Q: The target is bacterial ribonuclease P protein component: MSEDYQGFRRLRKSWEYKRVKLMGCKYSTPHFVLLVADNVVDMSRLGVTVSRRVGNAVERNKVKRIIREFFRLNREKILDPLDYSVIARRGSAQLLSSEINLELKSLFLKTAINK

The starting minibinder is: MSKIDLIELMAELFALESNIKNNPENREKLKSPEDLLAYLRKEGFEFTAEDLEEHFKENPEDKEIMKEQIGKLGFDDEFLEEFIEALKAA

Here is the predicted structure of the unmutated complex.
Amino acid sequence: MSEDYQGFRRLRKSWEYKRVKLMGCKYSTPHFVLLVADNVVDMSRLGVTVSRRVGNAVERNKVKRIIREFFRLNREKILDPLDYSVIARRGSAQLLSSEINLELKSLFLKTAINK
Amino acid sequence: MSKIDLIELMAELFALESNIKNNPENREKLKSPEDLLAYLRKEGFEFTAEDLEEHFKENPEDKEIMKEQIGKLGFDDEFLEEFIEALKAA
């Protein structure tokens, strides 16, 4: 079963990340930044950046998992076939899962309002 | 040697811009390249001038993107070069 069959694909190549940072609209909350760019593949793709500034490997993987789970559970509500890059900022690993989800929801609501 | 990931740096500069738009008094704390460097060090960025210059040689479009974001913070086109000099002095 391909990643395209499942409806979501991770941003995996450095050139895909370059494109998002060059062309993206930008949105922020206290602990996250969202970059959004058009794509040509007619499906939503997600890139997640959680660097060592955020925490140790366990903490970073927790934050990455929460972000990916949010995107997976909300993919039908996130209707636009765009490239999304979510960058976690310092302090995000100290948030509860519910707090992270509220900030992520706020980020995606900002994309809808500013269309 | 610390490698720079410019997407994180650009995200932080955007977050700073957003903070200043929401809290204009914070702009007064950001007057010089040394102020920006101190801010970035506080946020955990450890890159050197060499890291940044090497990145721009390999990715010249990223220099223009950074200049543009710096301009949104209210600084002129010369600020990036002054910031690189502050990095060299640190």

All structures and binding outcomes here come from computation, not measurement.

Does changing binder glutamate 8 to leucine damage the interface? Glu8, in helix 1, touches target Thr49, hydrogen-bonds to Ser51 and forms a salt bridge with Arg53.

A: Yes, predicted binding suffers greatly, and no reliable pose emerges. Leucine can form neither polar contact, which probably explains the loss. The starting design remains the parent.

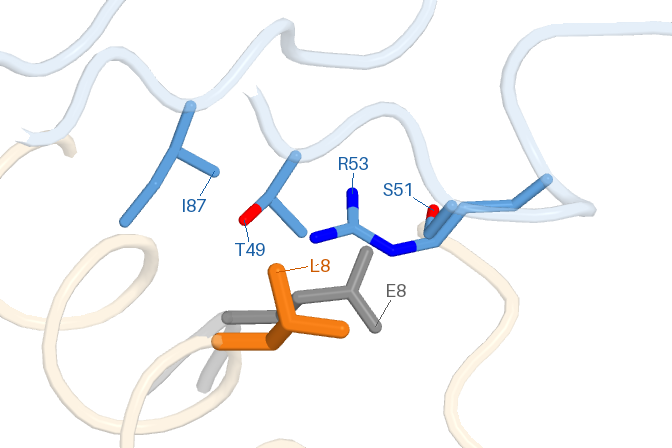
Glutamate 8 to leucine near target Thr49, Ser51 and Arg53, with the old side chain gray, the new orange and target residues blue. Here and below, any dashes link polar atoms that lie close in one sampled model; some don't hold up in repeat predictions, and the text doesn't count them.

Q: Does glutamate 8 to leucine favour binding when paired with alanine 15 to tryptophan? Ala15, also in helix 1, rests against target Arg89.

A: The pair strongly disfavours predicted binding and is dropped. The binder cannot be placed with confidence. Leu8 does that alone, so this says little about the tryptophan.

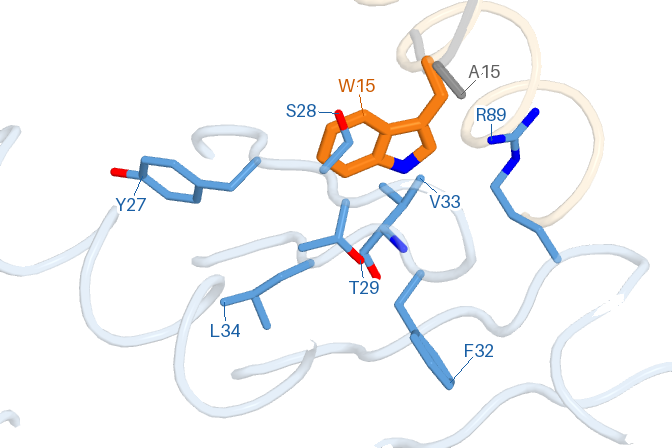
Alanine 15 to tryptophan, overlaid on the parent's pose near target Thr29, Val33 and Arg89.

Q: Is the binder stronger with alanine 15 to arginine, at that same contact with target Arg89?

A: No, it is predicted to be far weaker, with no dependable pose. A positive side chain beside target Arg89 is probably repelled.

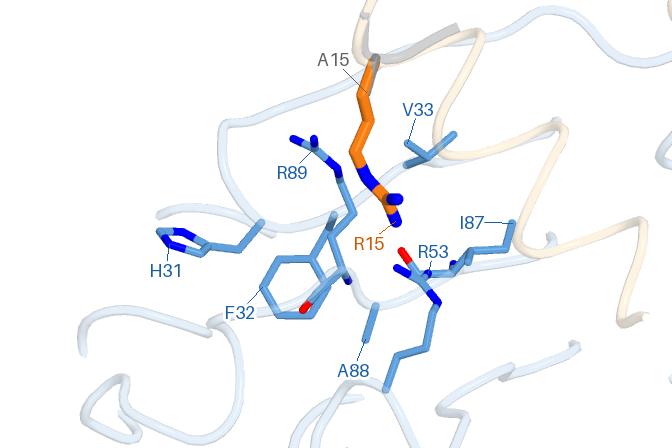
Alanine 15 to arginine, overlaid on the parent's pose near target Val33, Arg53 and Arg89.

Q: Before I order serine 18 to aspartate, does it hurt binding? Ser18, in helix 1, hydrogen-bonds to target Ser28.

A: No, it is predicted to help, and this design becomes the parent. Asp18 keeps the hydrogen bond, and its negative charge may suit this basic surface.

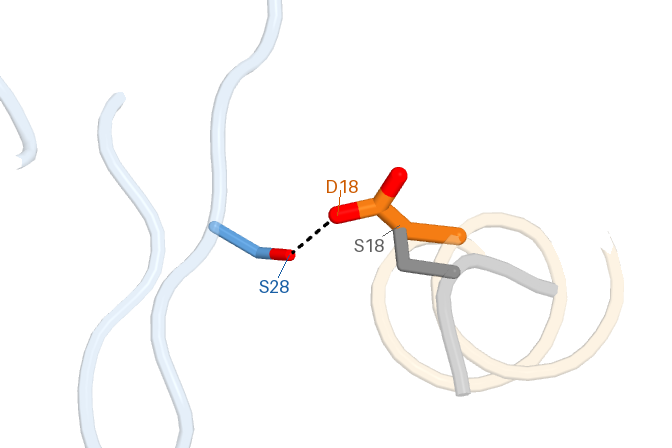
Serine 18 to aspartate beside target Ser28.

Q: Do glutamate 12 to serine and tyrosine 39 to arginine damage the interface? Glu12, in helix 1, forms salt bridges with target Arg53 and Arg89, while Tyr39, in helix 3, grazes Arg89.

A: Yes, modelled binding suffers badly, leaving the pose uncertain and the parent unchanged. Removing an acid and adding a base near the target's arginines probably spoils the charge match, though neither change is isolated.

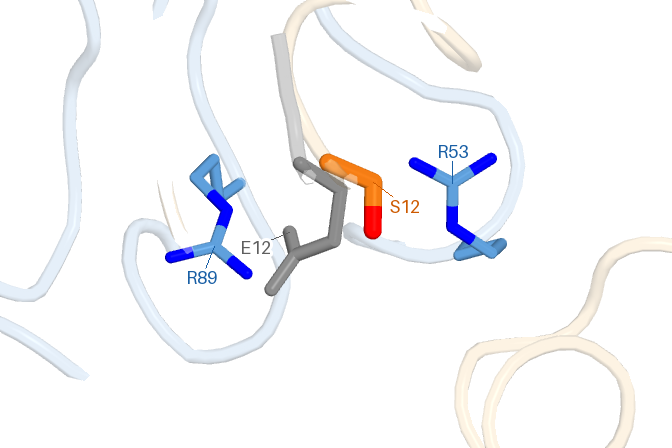
Glutamate 12 to serine beside target Arg53 and Arg89.

Q: Comment on leucine 6 to phenylalanine with alanine 15 to tryptophan. Leu6, in helix 1, has no lasting target contact, and Ala15 touches target Arg89.

A: The pair favours predicted binding, and both changes enter the parent. Phe6 makes no steady contact either, but binder Trp15 hydrogen-bonds to the target's Thr29 backbone and lies against Pro30, Val33 and Arg89. Binder Tyr39 gains a hydrogen bond and Glu43 a salt bridge to that arginine. Binder Phe14 trades target Ser28 for Val33, and binder Ile7 leaves target Ile87. The large indole plausibly fills space alanine leaves empty, although this design cannot divide the credit.

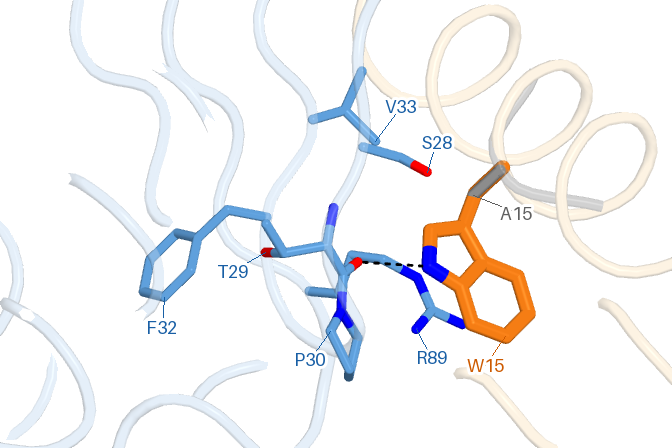
Alanine 15 to tryptophan among target Thr29, Pro30, Val33 and Arg89.

Q: Is the binder stronger with glutamate 8 to tyrosine and alanine 11 to valine? Glu8 engages target Ser51 and Arg53, and Ala11, a helical turn along, sits against target Val33 and Ile87.

A: No, it is computed to be far weaker. Tyr8 touches target Thr49, Ser51 and Ile87 but lacks glutamate's polar bonds, while Val11 keeps alanine's partners. Binder Glu12 loses target Arg53, and binder Tyr39 its bond to target Arg89. Losing the acid at position 8 again looks costly, and valine may add crowding.

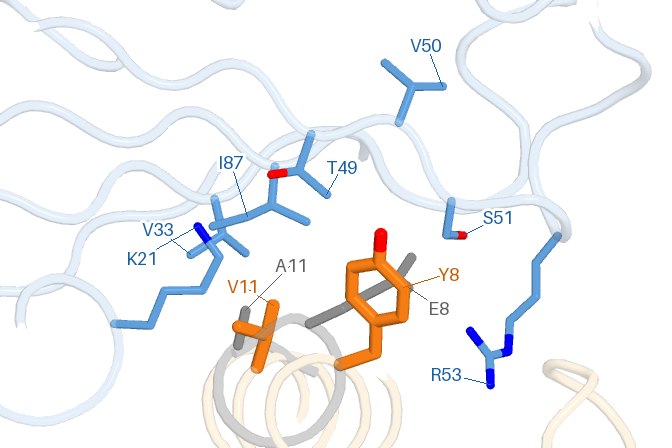
Glutamate 8 to tyrosine and alanine 11 to valine near target Val33, Ser51, Arg53 and Ile87.

Q: Before I order glutamate 12 to threonine, does it hurt? Glu12 still bridges target Arg53 and Arg89.

A: Yes, predicted binding suffers severely, with no trustworthy pose. A short, neutral side chain presumably cannot hold those arginines.

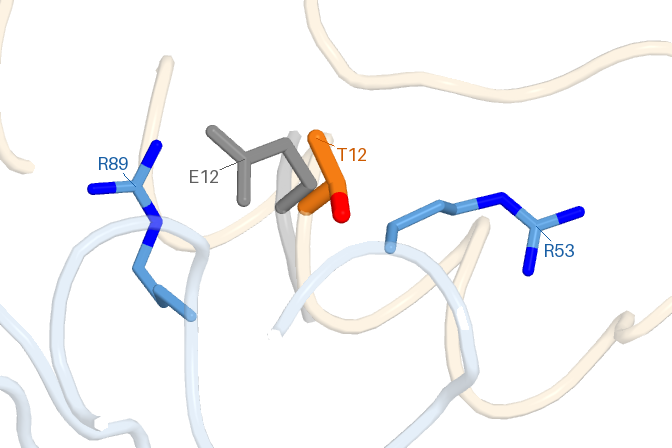
Glutamate 12 to threonine beside target Arg53 and Arg89.

Q: Do phenylalanine 6 to lysine and phenylalanine 14 to methionine damage the interface? Phe6 has no steady partner, while Phe14, also in helix 1, lies against target Lys26, Tyr27 and Val33.

A: Yes, binding is expected to suffer. The pose shifts, with Lys6 touching target Tyr17 and Met14 touching target Lys21 and Lys26. Binder Glu17 and Asp18 gain salt bridges to Lys26, but binder Ile65 leaves target Leu22. The new bridges apparently do not make up for replacing the aromatic rings.

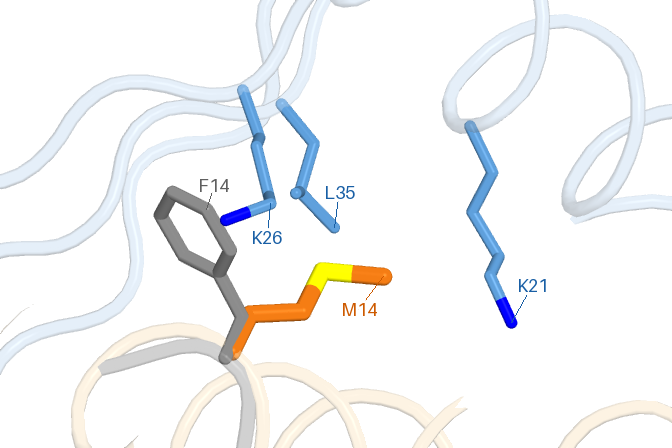
Phenylalanine 14 to methionine near target Lys21, Lys26 and Leu35, with the parent overlaid on the new pose.

Q: Does glutamate 12 to aspartate, at the contact with target Arg53 and Arg89, favour or disfavour binding?

A: It disfavours predicted binding. Asp12 keeps the bridge to Arg89 but loses Arg53, while binder Glu8 picks up target Thr49. Charge seems to preserve part of the interaction, but reaching both arginines probably takes glutamate's length.

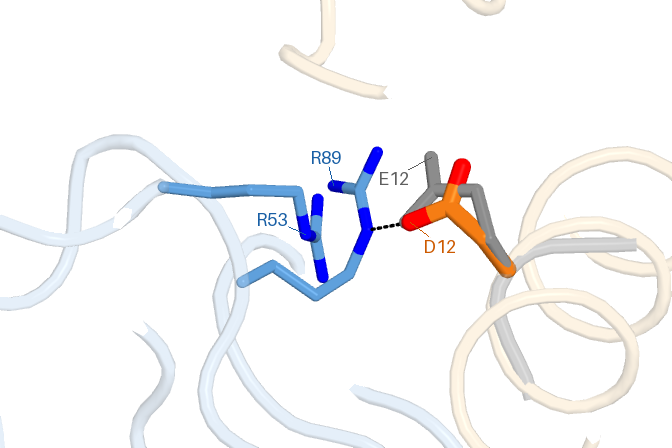
Glutamate 12 to aspartate beside target Arg53 and Arg89.

Q: Is the binder stronger with glutamate 43 to serine and glutamate 61 to tyrosine? Glu43, in helix 3, has a backbone hydrogen bond to target Arg53 and a salt bridge with Arg89. Glu61, in helix 5, has no steady contact in this parent.

A: No, it is predicted to be much weaker. Ser43 keeps the backbone bond but loses the bridge, and Tyr61 finds no partner. The lost bridge is the likeliest cause, though both changes remove negative charge.

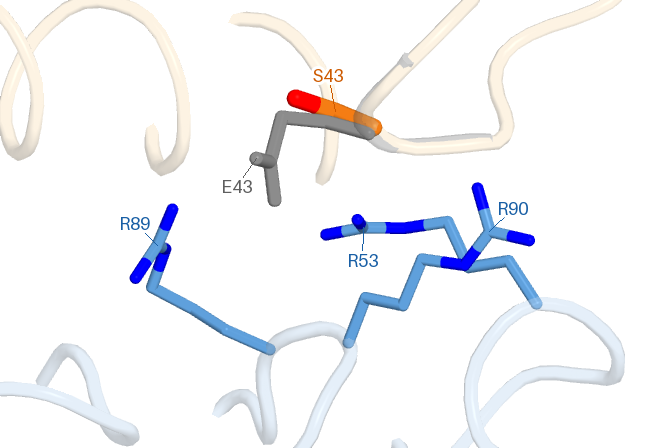
Glutamate 43 to serine near target Arg53, Arg89 and Arg90.

Q: Before I order phenylalanine 6 to lysine alone, does it hurt? Phe6 has no persistent target contact.

A: Yes, modelled binding suffers. Lys6 lands near target Lys18 and Lys21, suggesting charge repulsion. Binder Ile7 gains target Leu35 and Ile87, while binder Glu8 loses its packing against target Arg53.

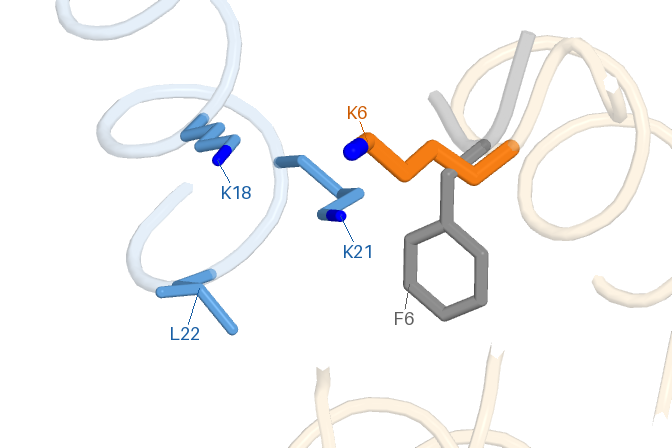
Phenylalanine 6 to lysine near target Lys18, Lys21 and Leu22.

Q: Does returning binder tryptophan 15 to alanine damage the interface? It bonds to the target's Thr29 backbone and touches Pro30, Val33 and Arg89.

A: Yes, predicted binding suffers, so tryptophan stays. Ala15 reaches only Arg89, binder Glu43 loses its bridge to that residue, and binder Phe14 swaps target Val33 for Ser28. This isolates a benefit from tryptophan, probably through its broad packing and hydrogen bond.

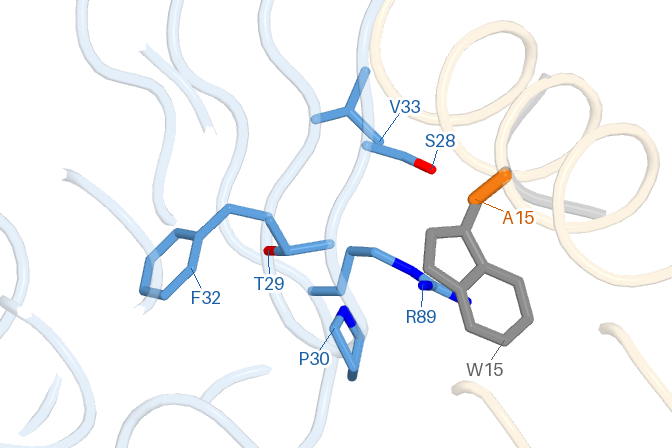
Tryptophan 15 to alanine among target Thr29, Pro30, Val33 and Arg89.

Q: Comment on phenylalanine 14 to methionine with glutamate 43 to arginine. Phe14 touches target Lys26, Tyr27 and Val33, and Glu43 engages target Arg53 and Arg89.

A: The pair strongly disfavours computed binding, and no convincing pose appears. Arg43 probably repels the target's arginines, and losing the ring may add to the cost.

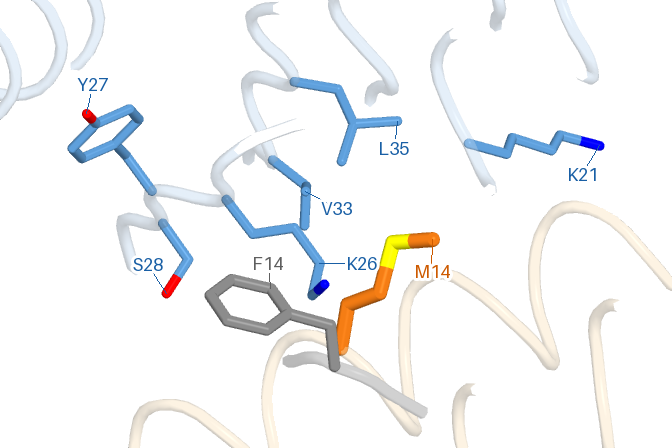
Phenylalanine 14 to methionine near target Lys26, Tyr27 and Val33.

Q: Is the binder stronger with alanine 11 to glycine and histidine 55 to arginine? Ala11 meets target Val33 and Ile87, while His55, in helix 4, has no regular contact.

A: No, it is predicted to be weaker. Gly11 only brushes those residues, Arg55 finds no steady partner, and binder Ile65 loses target Leu22. Glycine may cost both packing and helix stability, but its effect is not isolated.

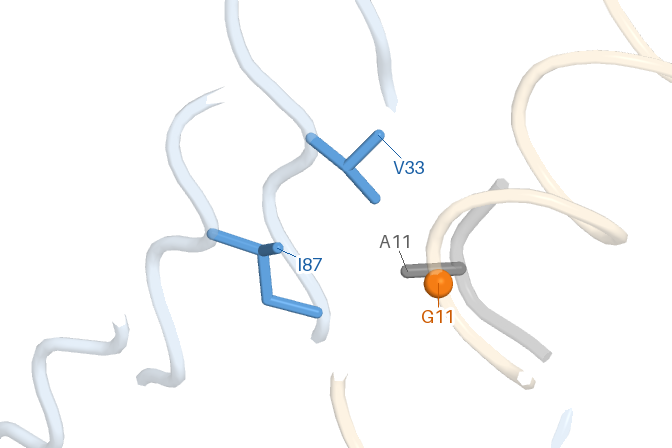
Alanine 11 to glycine beside target Val33 and Ile87.

Q: Before I order aspartate 18 to glutamate with asparagine 59 to tryptophan, do they hurt? Asp18 hydrogen-bonds to target Ser28, and Asn59, in a loop, to target Lys18.

A: No, they are predicted to help, and this becomes the parent. Glu18 only skims target Ser28, Trp59 lies against the target's Trp15, and binder Phe14 loses target Val33. Aromatic packing may outweigh the lost hydrogen bonds, though neither change is assessed alone.

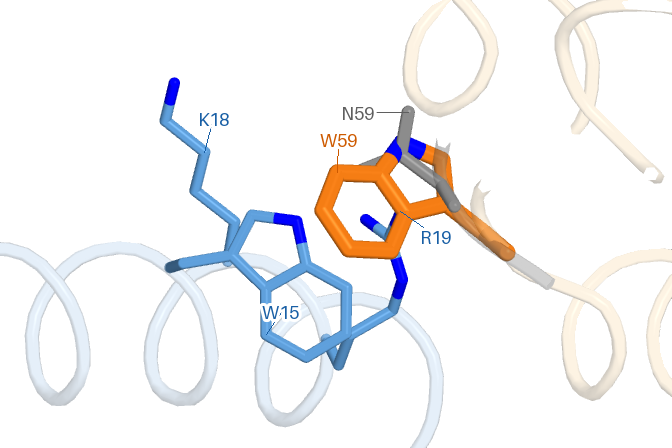
Asparagine 59 to tryptophan near target Trp15, Lys18 and Arg19.

Q: Does aspartate 62 to alanine damage the interface? Asp62, in helix 5, lightly touches target Arg19.

A: No, predicted binding holds about level, and the parent stays. Ala62 has no steady contact, while binder Glu58 gains a backbone hydrogen bond to target Trp15 and binder Trp59 meets target Lys18. The aspartate seems to contribute little.

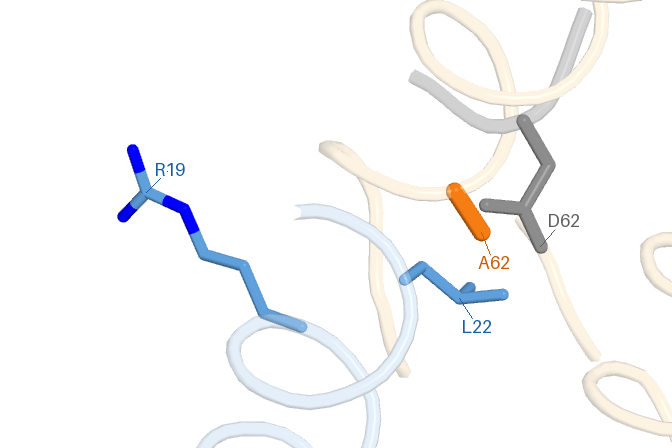
Aspartate 62 to alanine near target Arg19 and Leu22.

Q: Which design is best overall?

A: The one carrying leucine 6 to phenylalanine, alanine 15 to tryptophan, serine 18 to glutamate and asparagine 59 to tryptophan. It is predicted to bind far better than the start, with a confidently modelled interface.

Its sequence is: MSKIDFIELMAELFWLEENIKNNPENREKLKSPEDLLAYLRKEGFEFTAEDLEEHFKEWPEDKEIMKEQIGKLGFDDEFLEEFIEALKAA

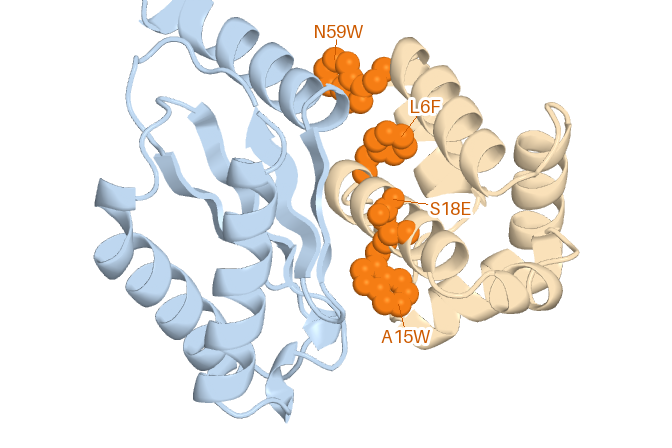
The final complex, with the target pale blue, the binder pale orange and side chains that differ from the start as orange spheres.

Q: What does this target want from a binder?

A: The predictions favour acids facing target Arg53 and Arg89. Binder Glu8 and Glu12 beat every replacement tried, even aspartate at 12, and paired changes suggest keeping Glu43.

They also favour aromatic packing around that charged centre, most clearly binder Trp15 against target Pro30, Val33 and Arg89. Less direct evidence supports Phe14 against target Lys26 and Tyr27, Trp59 against target Trp15, and a small alanine at 11 against target Val33 and Ile87. In the final model, the binder's hydrophobic Phe6, Ile7, Met10 and Ile65 gather around target Leu22, and an acid appears to suit binder position 18.

The predictions argue against removing or shortening the central glutamates, shrinking binder Trp15 to alanine, or placing positive charge near the target's lysines and arginines, as at binder positions 6 and 15 and probably 39 and 43.